# Antibody Fv variants against a Parcubacteria ASCH domain-containing protein

An arginine in a helix of the target, an ASCH domain-containing protein from the Parcubacteria group, met the starting Fv through both its side chain and its backbone. All structures described here were computed, and effects on binding were estimated from the modelled interfaces rather than measured.

Target sequence: MLYKKPKNTDKYVWTNHVAGKMGYYRISESLVKRVVRFPKRVEKGIAPGTTACMQLAGSKKHPTEIWVMFQEVGKEPTSNPQFSIINYQQKKKIITAWRYPGISPIGEPIPIPDDILAEIELAQD

Starting Fv: VH: EVTLKESGPALVKPTQTLTLTCTFSGFSDSIEYDILGWIRQPPGKALEWLANIDYDNKKYYNPSLKNRLTISKDTSKNQVVLTMTNMDPVDTATYYCARSESISRQVWGQGTMVTVSS VL: DIQMTQSPSSLSASVGDRVTITCLASEDIIHTLAWYQQKPGKAPKLLIYAANFLQSGVPSRFSGSGSGTDYTLTISSLQPEDFATYYCQQIDEFSWTFGGGTKVEIK

Predicted structure:
């Protein structure tokens, strides 16, 4: 099945990569926006200038995580942890998204699948 | 910028049902993806959460008031409605509606004073 | 349902003082705690979200910390405009339960 990339708007820019992952992981456009807007966990992304957000999903007995990694268009990184690392009015380029089958520990690296990691590194040249 | 306006009666008699409507304007986005809610504050007292409705249309109520509250939304009109039954003078308060577009962006209305007396 | 116990209920302080306000949740919350400032006749203003993230436009003298059941708002050097009432709010499971408030008054 061919995945159709969501339409770019004044707030969201989508990549062909994330459109493929959204189809594979069954993550809708509205779910991606929900994870970015109402995350339970916010981390630095693995690519320079990126942010990773997570929401909980699944059941209490079998919890899962939904992760979205994005870049704020035109934003310079900040080193001050007291300031918001997300400006929710800033345009966001959605880089990738995935599901993790469990609860990843805070303080450990984000649970990015190896295939996504490799694909992101290749796309950066 | 986003504007929220509460509307409804300023005076309600005991035992009557209060209906408050919050109308959202000044933006291009639909409220269907937001968390919407109601809070009240009796004069000189603490803020008290009443109800919210989330982006999956799940409804959540303050347990102490659950039997008296109903929240609903109409995304086509950009409105959220609160109904509170069996009003009593202790329910005299300023009633606020609020909208969360994200965990870091929350917009409150100016509030509407509702007085419950004979 | 979750209850939020905020302390102190009031405090007196001078400009330049360090002020600490605590919020105790009745059960663990997963960093879904916010801090608000309210001045008389005004709607509350969000200061801190997700326990320790500073809202855009809020001065850096405000900070949040804590985890589990115990959360703290700190004002490192109190300014004249900071005399207000402060509320914590938890939003776990999308409830907006507030603490009882802390009134910060001029000494």

Numbering is sequential along each chain. Binder residues carry a VH or VL prefix, and all others belong to the target.

That arginine, Arg37, formed a salt bridge with VH Asp34 and hydrogen bonds with the backbones of VH Tyr33, VH Glu101 and VH Ile103. VH Asp29 paired with Lys11 and VH Asp56 with Arg34, while several VH side chains gathered around Phe38. VL lay against Lys40, Gln82 and Ile85. Each design was made from, and compared with, the best one so far, called the incumbent.

(1) VL Tyr49Ile was predicted to leave binding about the same and was not retained. The framework tyrosine had only grazed Tyr88, and isoleucine found no consistent partner. The pose shifted, and VH Tyr33 lost its backbone hydrogen bond to Arg37. In this incumbent, the VL tyrosine apparently contributed little.

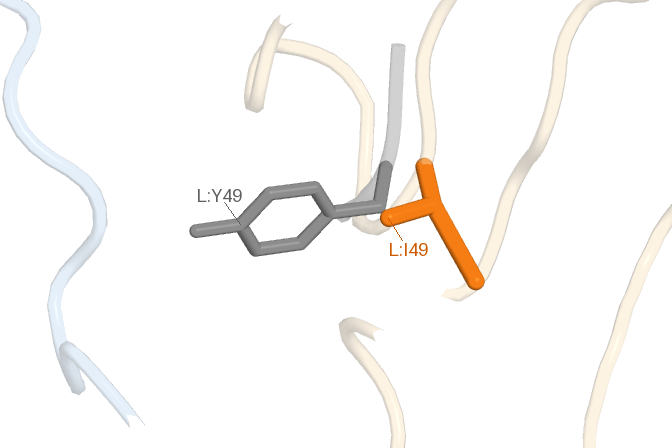
VL Tyr49Ile, with the old binder overlaid on the new pose; close-ups show the old side chain in gray, the new in orange and target residues in blue, though none is near enough to appear here. Only one of the repeated predictions is pictured each time, with dashes for its possible hydrogen bonds; the text goes by what most predictions agree on, which may be fewer bonds.

(2) VH Tyr55Ile was predicted to weaken binding. The CDR-H2 tyrosine had rested against Arg34 and Phe38 and hydrogen-bonded to Gln55, whereas the variant could not be placed reliably. Isoleucine has neither a flat ring nor a hydroxyl, which may explain the loss.

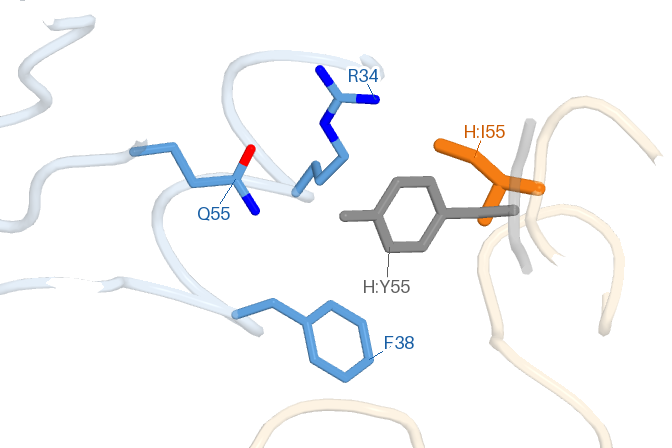
VH Tyr55Ile overlaid on the earlier pose, with target Arg34, Phe38 and Gln55.

(3) For VL Phe53Arg, the prediction was weaker binding. The CDR-L2 phenylalanine had made a hydrophobic contact with Ile85, and arginine left the pose uncertain. A positive charge probably suited this nonpolar patch poorly.

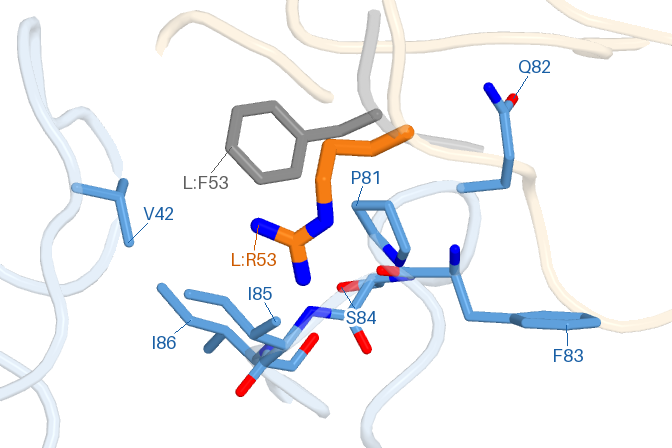
VL Phe53Arg overlaid on the earlier pose, with target Val42 and the loop from Pro81 to Ile86.

(4) VH Ser102Val weakened predicted binding. The CDR-H3 serine had sat against Arg37 and Tyr88, but no dependable complex emerged with valine. The added bulk, the missing hydroxyl or both could have been responsible.

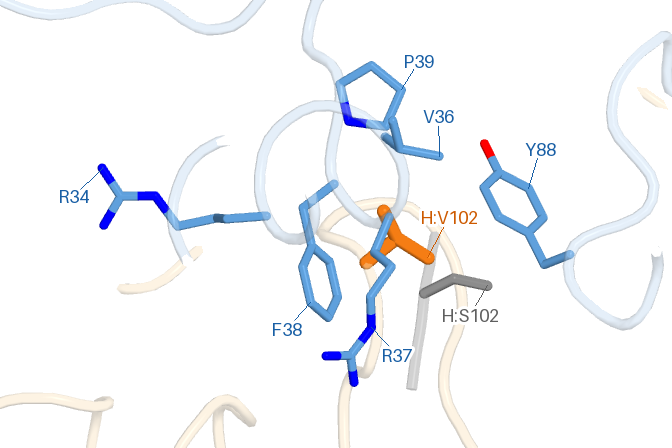
VH Ser102Val overlaid on the earlier pose, near target Arg37, Phe38, Pro39 and Tyr88.

(5) VH Ser102Ile was also predicted to weaken binding. Its placement was too uncertain to show whether the contacts with Arg37 and Tyr88 survived. Like valine, isoleucine branches close to the backbone and may have crowded these neighbours.

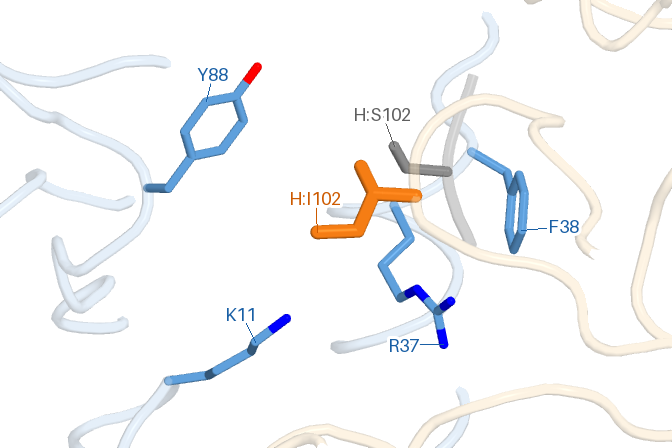
VH Ser102Ile with target Lys11, Arg37, Phe38 and Tyr88.

(6) VH Arg105Tyr made little difference to predicted binding, so the incumbent stood. The CDR-H3 arginine had only brushed Gln89, and tyrosine held no stable contact. In the shifted pose, VH Tyr33 and VH Ile103 lost their backbone hydrogen bonds to Arg37, while VH Ser102 exchanged packing against that residue for a hydrogen bond to its backbone. VH Tyr55 gained packing with Gln55, as did VH Gln106 with Tyr88. These changes may have roughly cancelled.

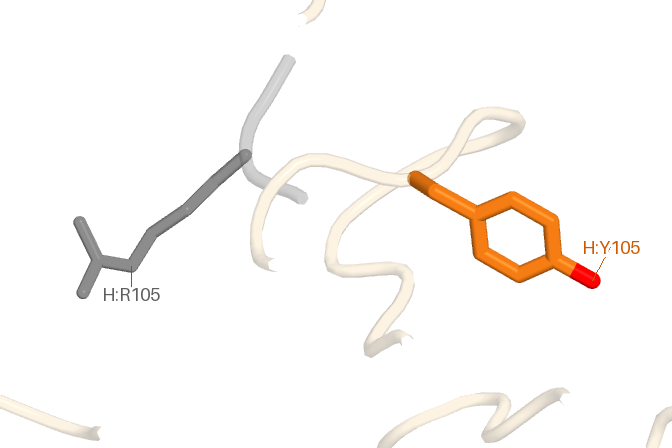
VH Arg105Tyr, with the old binder overlaid on the new pose and no target residue close enough to draw.

(7) With VH Ser104Met, binding was predicted to weaken. This CDR-H3 serine had made only glancing contact with Tyr88, and the variant had no reliable pose. The contacts did not explain the result.

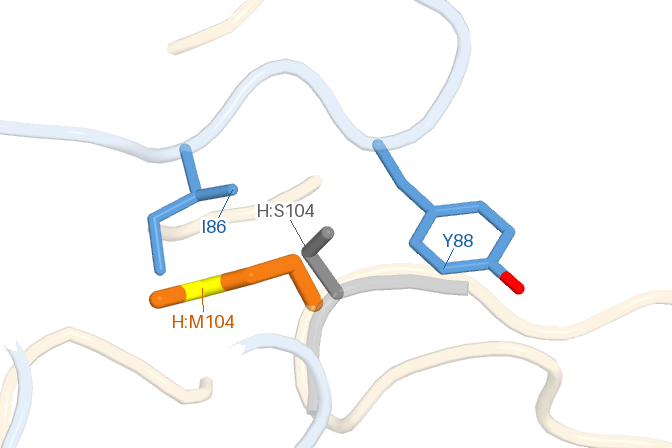
VH Ser104Met with target Ile86 and Tyr88.

(8) VH Ser102Tyr lowered predicted binding strength. No trustworthy arrangement replaced the serine's fit against Arg37 and Tyr88. Tyrosine retains a hydroxyl, but on a large ring for which there was probably no room.

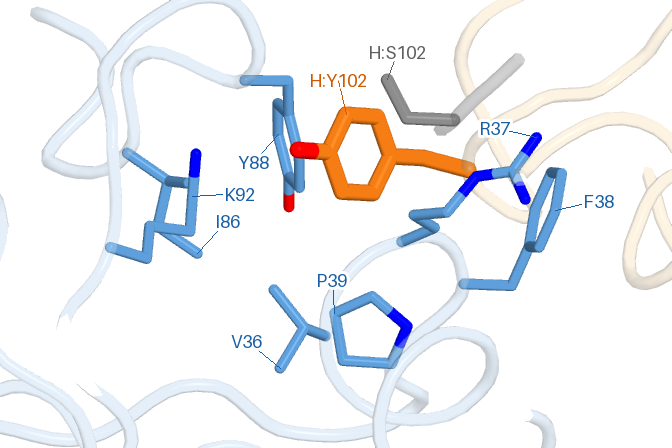
VH Ser102Tyr overlaid on the earlier pose, near target Arg37, Phe38, Ile86 and Tyr88.

(9) VH Tyr55Phe was predicted to weaken binding. Phenylalanine kept the ring that had met Arg34 and Phe38 but lacked the hydroxyl for bonding to Gln55. This suggested that the ring alone was insufficient, although the uncertain pose left the cause open.

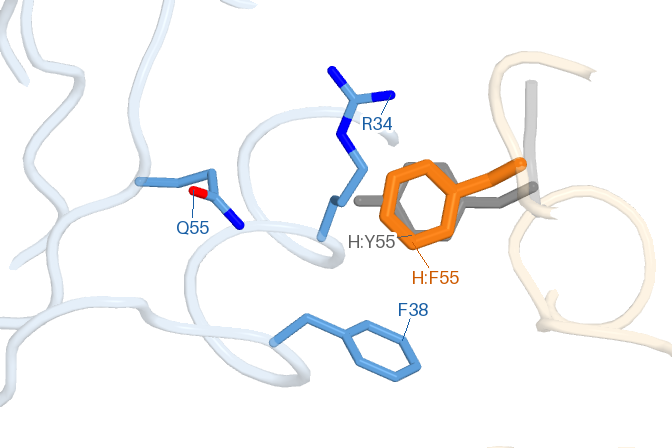
VH Tyr55Phe with target Arg34, Phe38 and Gln55.

(10) For VH Ser102Met, weaker binding was again predicted, and the complex was poorly defined. Methionine is flexible and unbranched, so size seemed a likelier obstacle beside Arg37 and Tyr88 than branching alone.

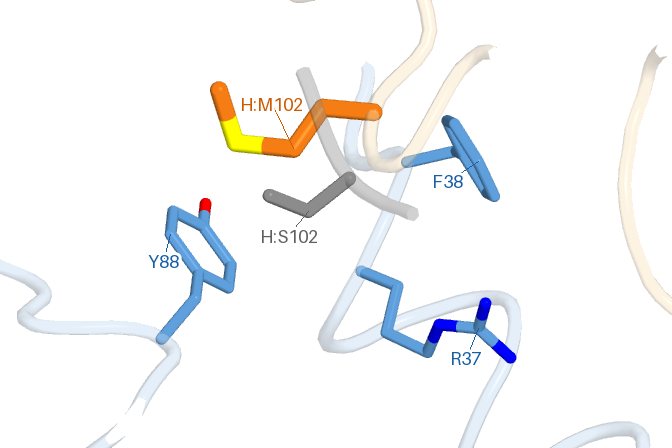
VH Ser102Met overlaid on the earlier pose, with target Arg37, Phe38 and Tyr88.

(11) VH Ser102Glu was predicted to weaken binding, leaving the starting Fv as the incumbent. Glutamate could in principle pair with Arg37, but no credible pose supported this. Any attraction apparently failed to offset a longer side chain where serine had fitted.

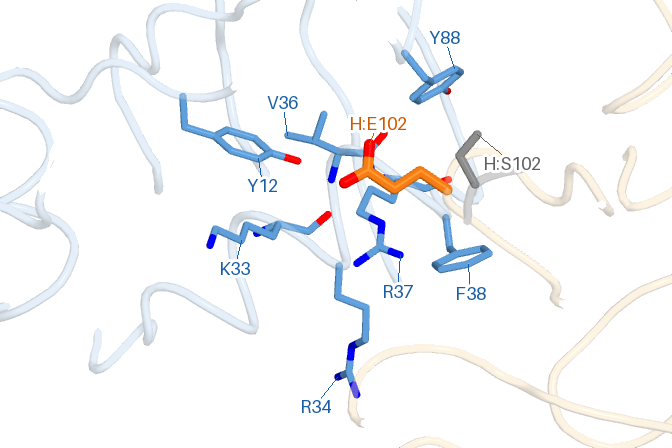
VH Ser102Glu overlaid on the earlier pose, near target Arg34, Arg37, Phe38 and Tyr88.

(12) VH Tyr33Glu was predicted to strengthen binding greatly, and this design became the incumbent. The CDR-H1 tyrosine had leaned on Ser30. Glutamate instead formed a salt bridge with Arg34 and preserved the backbone hydrogen bond to Arg37. The pose shifted, bringing VL Phe53 against Glu43. An acidic side chain plausibly complemented the two helical arginines better than a neutral ring.

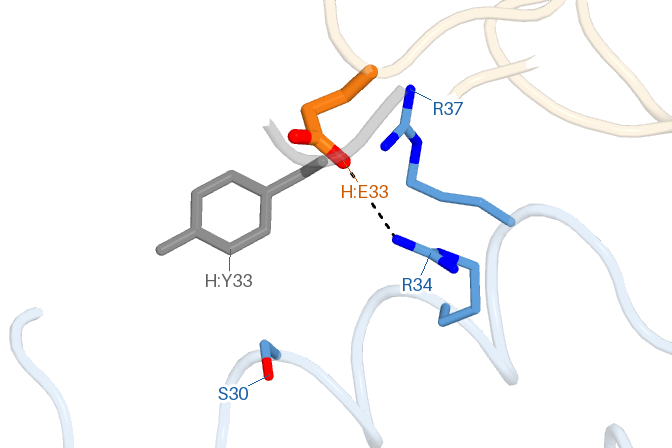
VH Tyr33Glu with target Ser30, Arg34 and Arg37.

(13) VH Glu101Gln strengthened predicted binding and was carried forward. This CDR-H3 position kept its backbone hydrogen bond to Arg37 and added both packing and a hydrogen bond with Tyr88. A neutral amide can donate as well as accept hydrogen bonds and is easier to bury than a carboxylate, which may have suited the tyrosine. As the pose moved, hydrogen bonds formed between VH Tyr55 and Gln55, VH Ser104 and the Ile86 backbone, and VL Tyr49 and Ser84. VL Glu93 lost a salt bridge with Lys40.

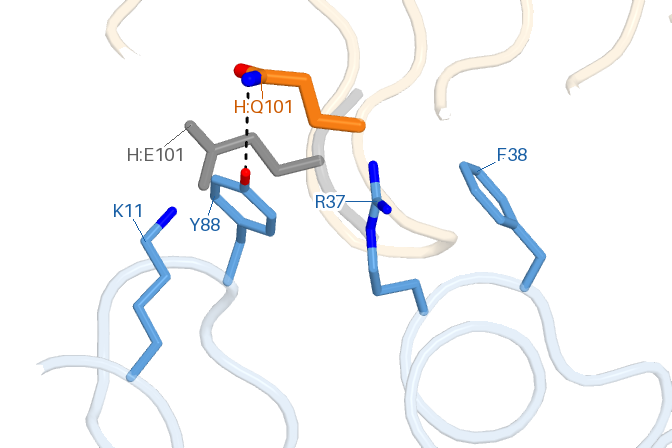
VH Glu101Gln with target Lys11, Arg37, Phe38 and Tyr88.

(14) VL Tyr49Val was predicted to weaken binding and was not retained. By now the tyrosine lay against Ser84 and Ile86, hydrogen-bonding to Ser84 and to the backbones of Ile85 and Ile86. Valine kept only the packing with Ile86. Elsewhere, VH Gln101 lost its hydrogen bond to Tyr88 and nonpolar contacts rearranged, although the VL Glu93 salt bridge returned. The contrast with design 1 suggested that this tyrosine mattered once it engaged the target loop.

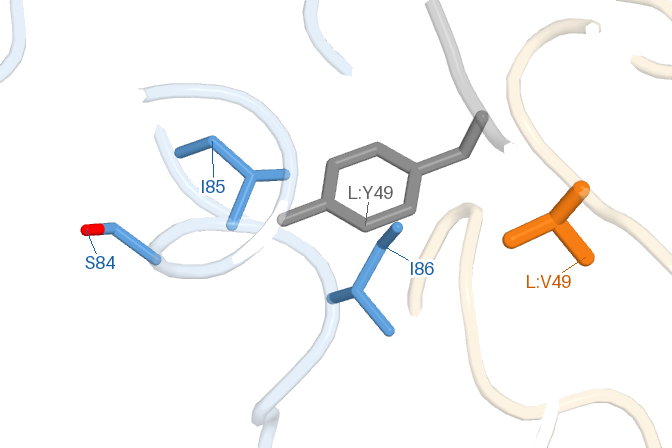
VL Tyr49Val with target Ser84, Ile85 and Ile86.

(15) With VL His31Thr, binding was predicted to strengthen, giving a new incumbent. The CDR-L1 histidine had touched Ile106, whereas threonine hydrogen-bonded to the backbone of Lys40. VL Ile30 gained contact with Leu56, and VL Ser67 with Ile106. The smaller polar residue may have let VL settle against the strand. VH Tyr55 lost its hydrogen bond to Gln55, so that bond appeared dispensable here.

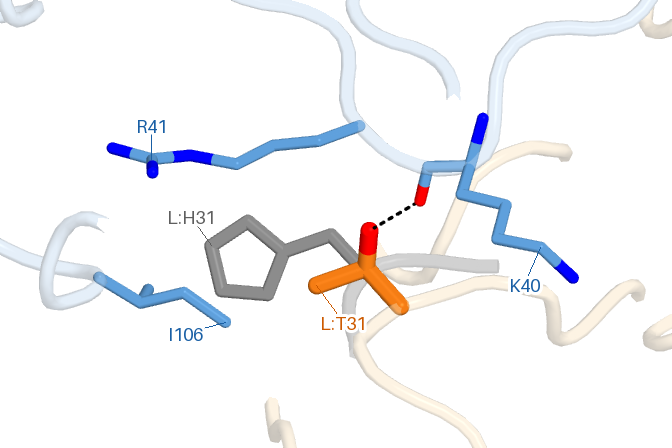
VL His31Thr with target Lys40, Arg41 and Ile106.

(16) VH Ser102Thr was predicted to weaken binding, and the serine stayed. Threonine still met Arg37 but no longer Tyr88. Tyr88 also lost its hydrogen bond with VH Asp29 and its packing with VH Gln101, and VH Ser104 released the Ile86 backbone. With the hydroxyl preserved, one extra methyl group seemed enough to disturb the fit.

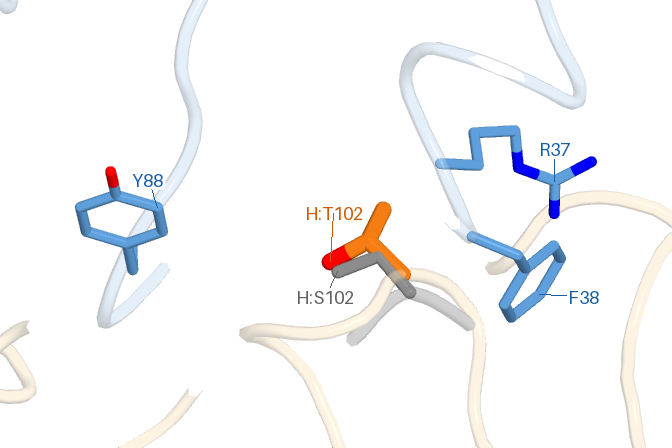
VH Ser102Thr with target Arg37, Phe38 and Tyr88.

Design 15 was the best overall, carrying the mutations VH Tyr33Glu/Glu101Gln and VL His31Thr. It was predicted to bind far more strongly than the starting Fv, and its interface was modelled with confidence. In that model, VH Glu33 retained its backbone hydrogen bond to Arg37 but not the salt bridge with Arg34, so its benefit may have reflected general charge complementarity.

Final Fv: VH: EVTLKESGPALVKPTQTLTLTCTFSGFSDSIEEDILGWIRQPPGKALEWLANIDYDNKKYYNPSLKNRLTISKDTSKNQVVLTMTNMDPVDTATYYCARSQSISRQVWGQGTMVTVSS VL: DIQMTQSPSSLSASVGDRVTITCLASEDIITTLAWYQQKPGKAPKLLIYAANFLQSGVPSRFSGSGSGTDYTLTISSLQPEDFATYYCQQIDEFSWTFGGGTKVEIK

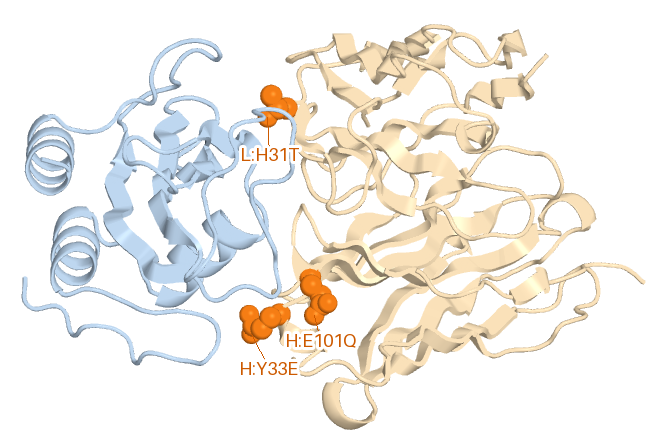
The whole final complex, with the target in pale blue, the binder in pale orange and side chains that differ from the start as orange spheres.

Overall, the predictions favored acidic side chains at VH 29, 33, 34 and 56 facing Lys11, Arg34 and Arg37, with CDR-H1 and CDR-H3 backbones also holding Arg37. They favored tyrosine at VH 55 against Arg34 and Phe38, a neutral amide at VH 101 against Tyr88, and small serines at VH 102 and 104. On the other chain, they preferred a small hydrogen-bonding residue at VL 31 by the Lys40 backbone, tyrosine at VL 49 along Ser84 to Ile86, and a hydrophobic ring at VL 53 against Val42 and Ile85. They argued against enlarging VH Ser102, placing methionine at VH 104 or arginine at VL 53, and trimming either tyrosine where it engaged the target.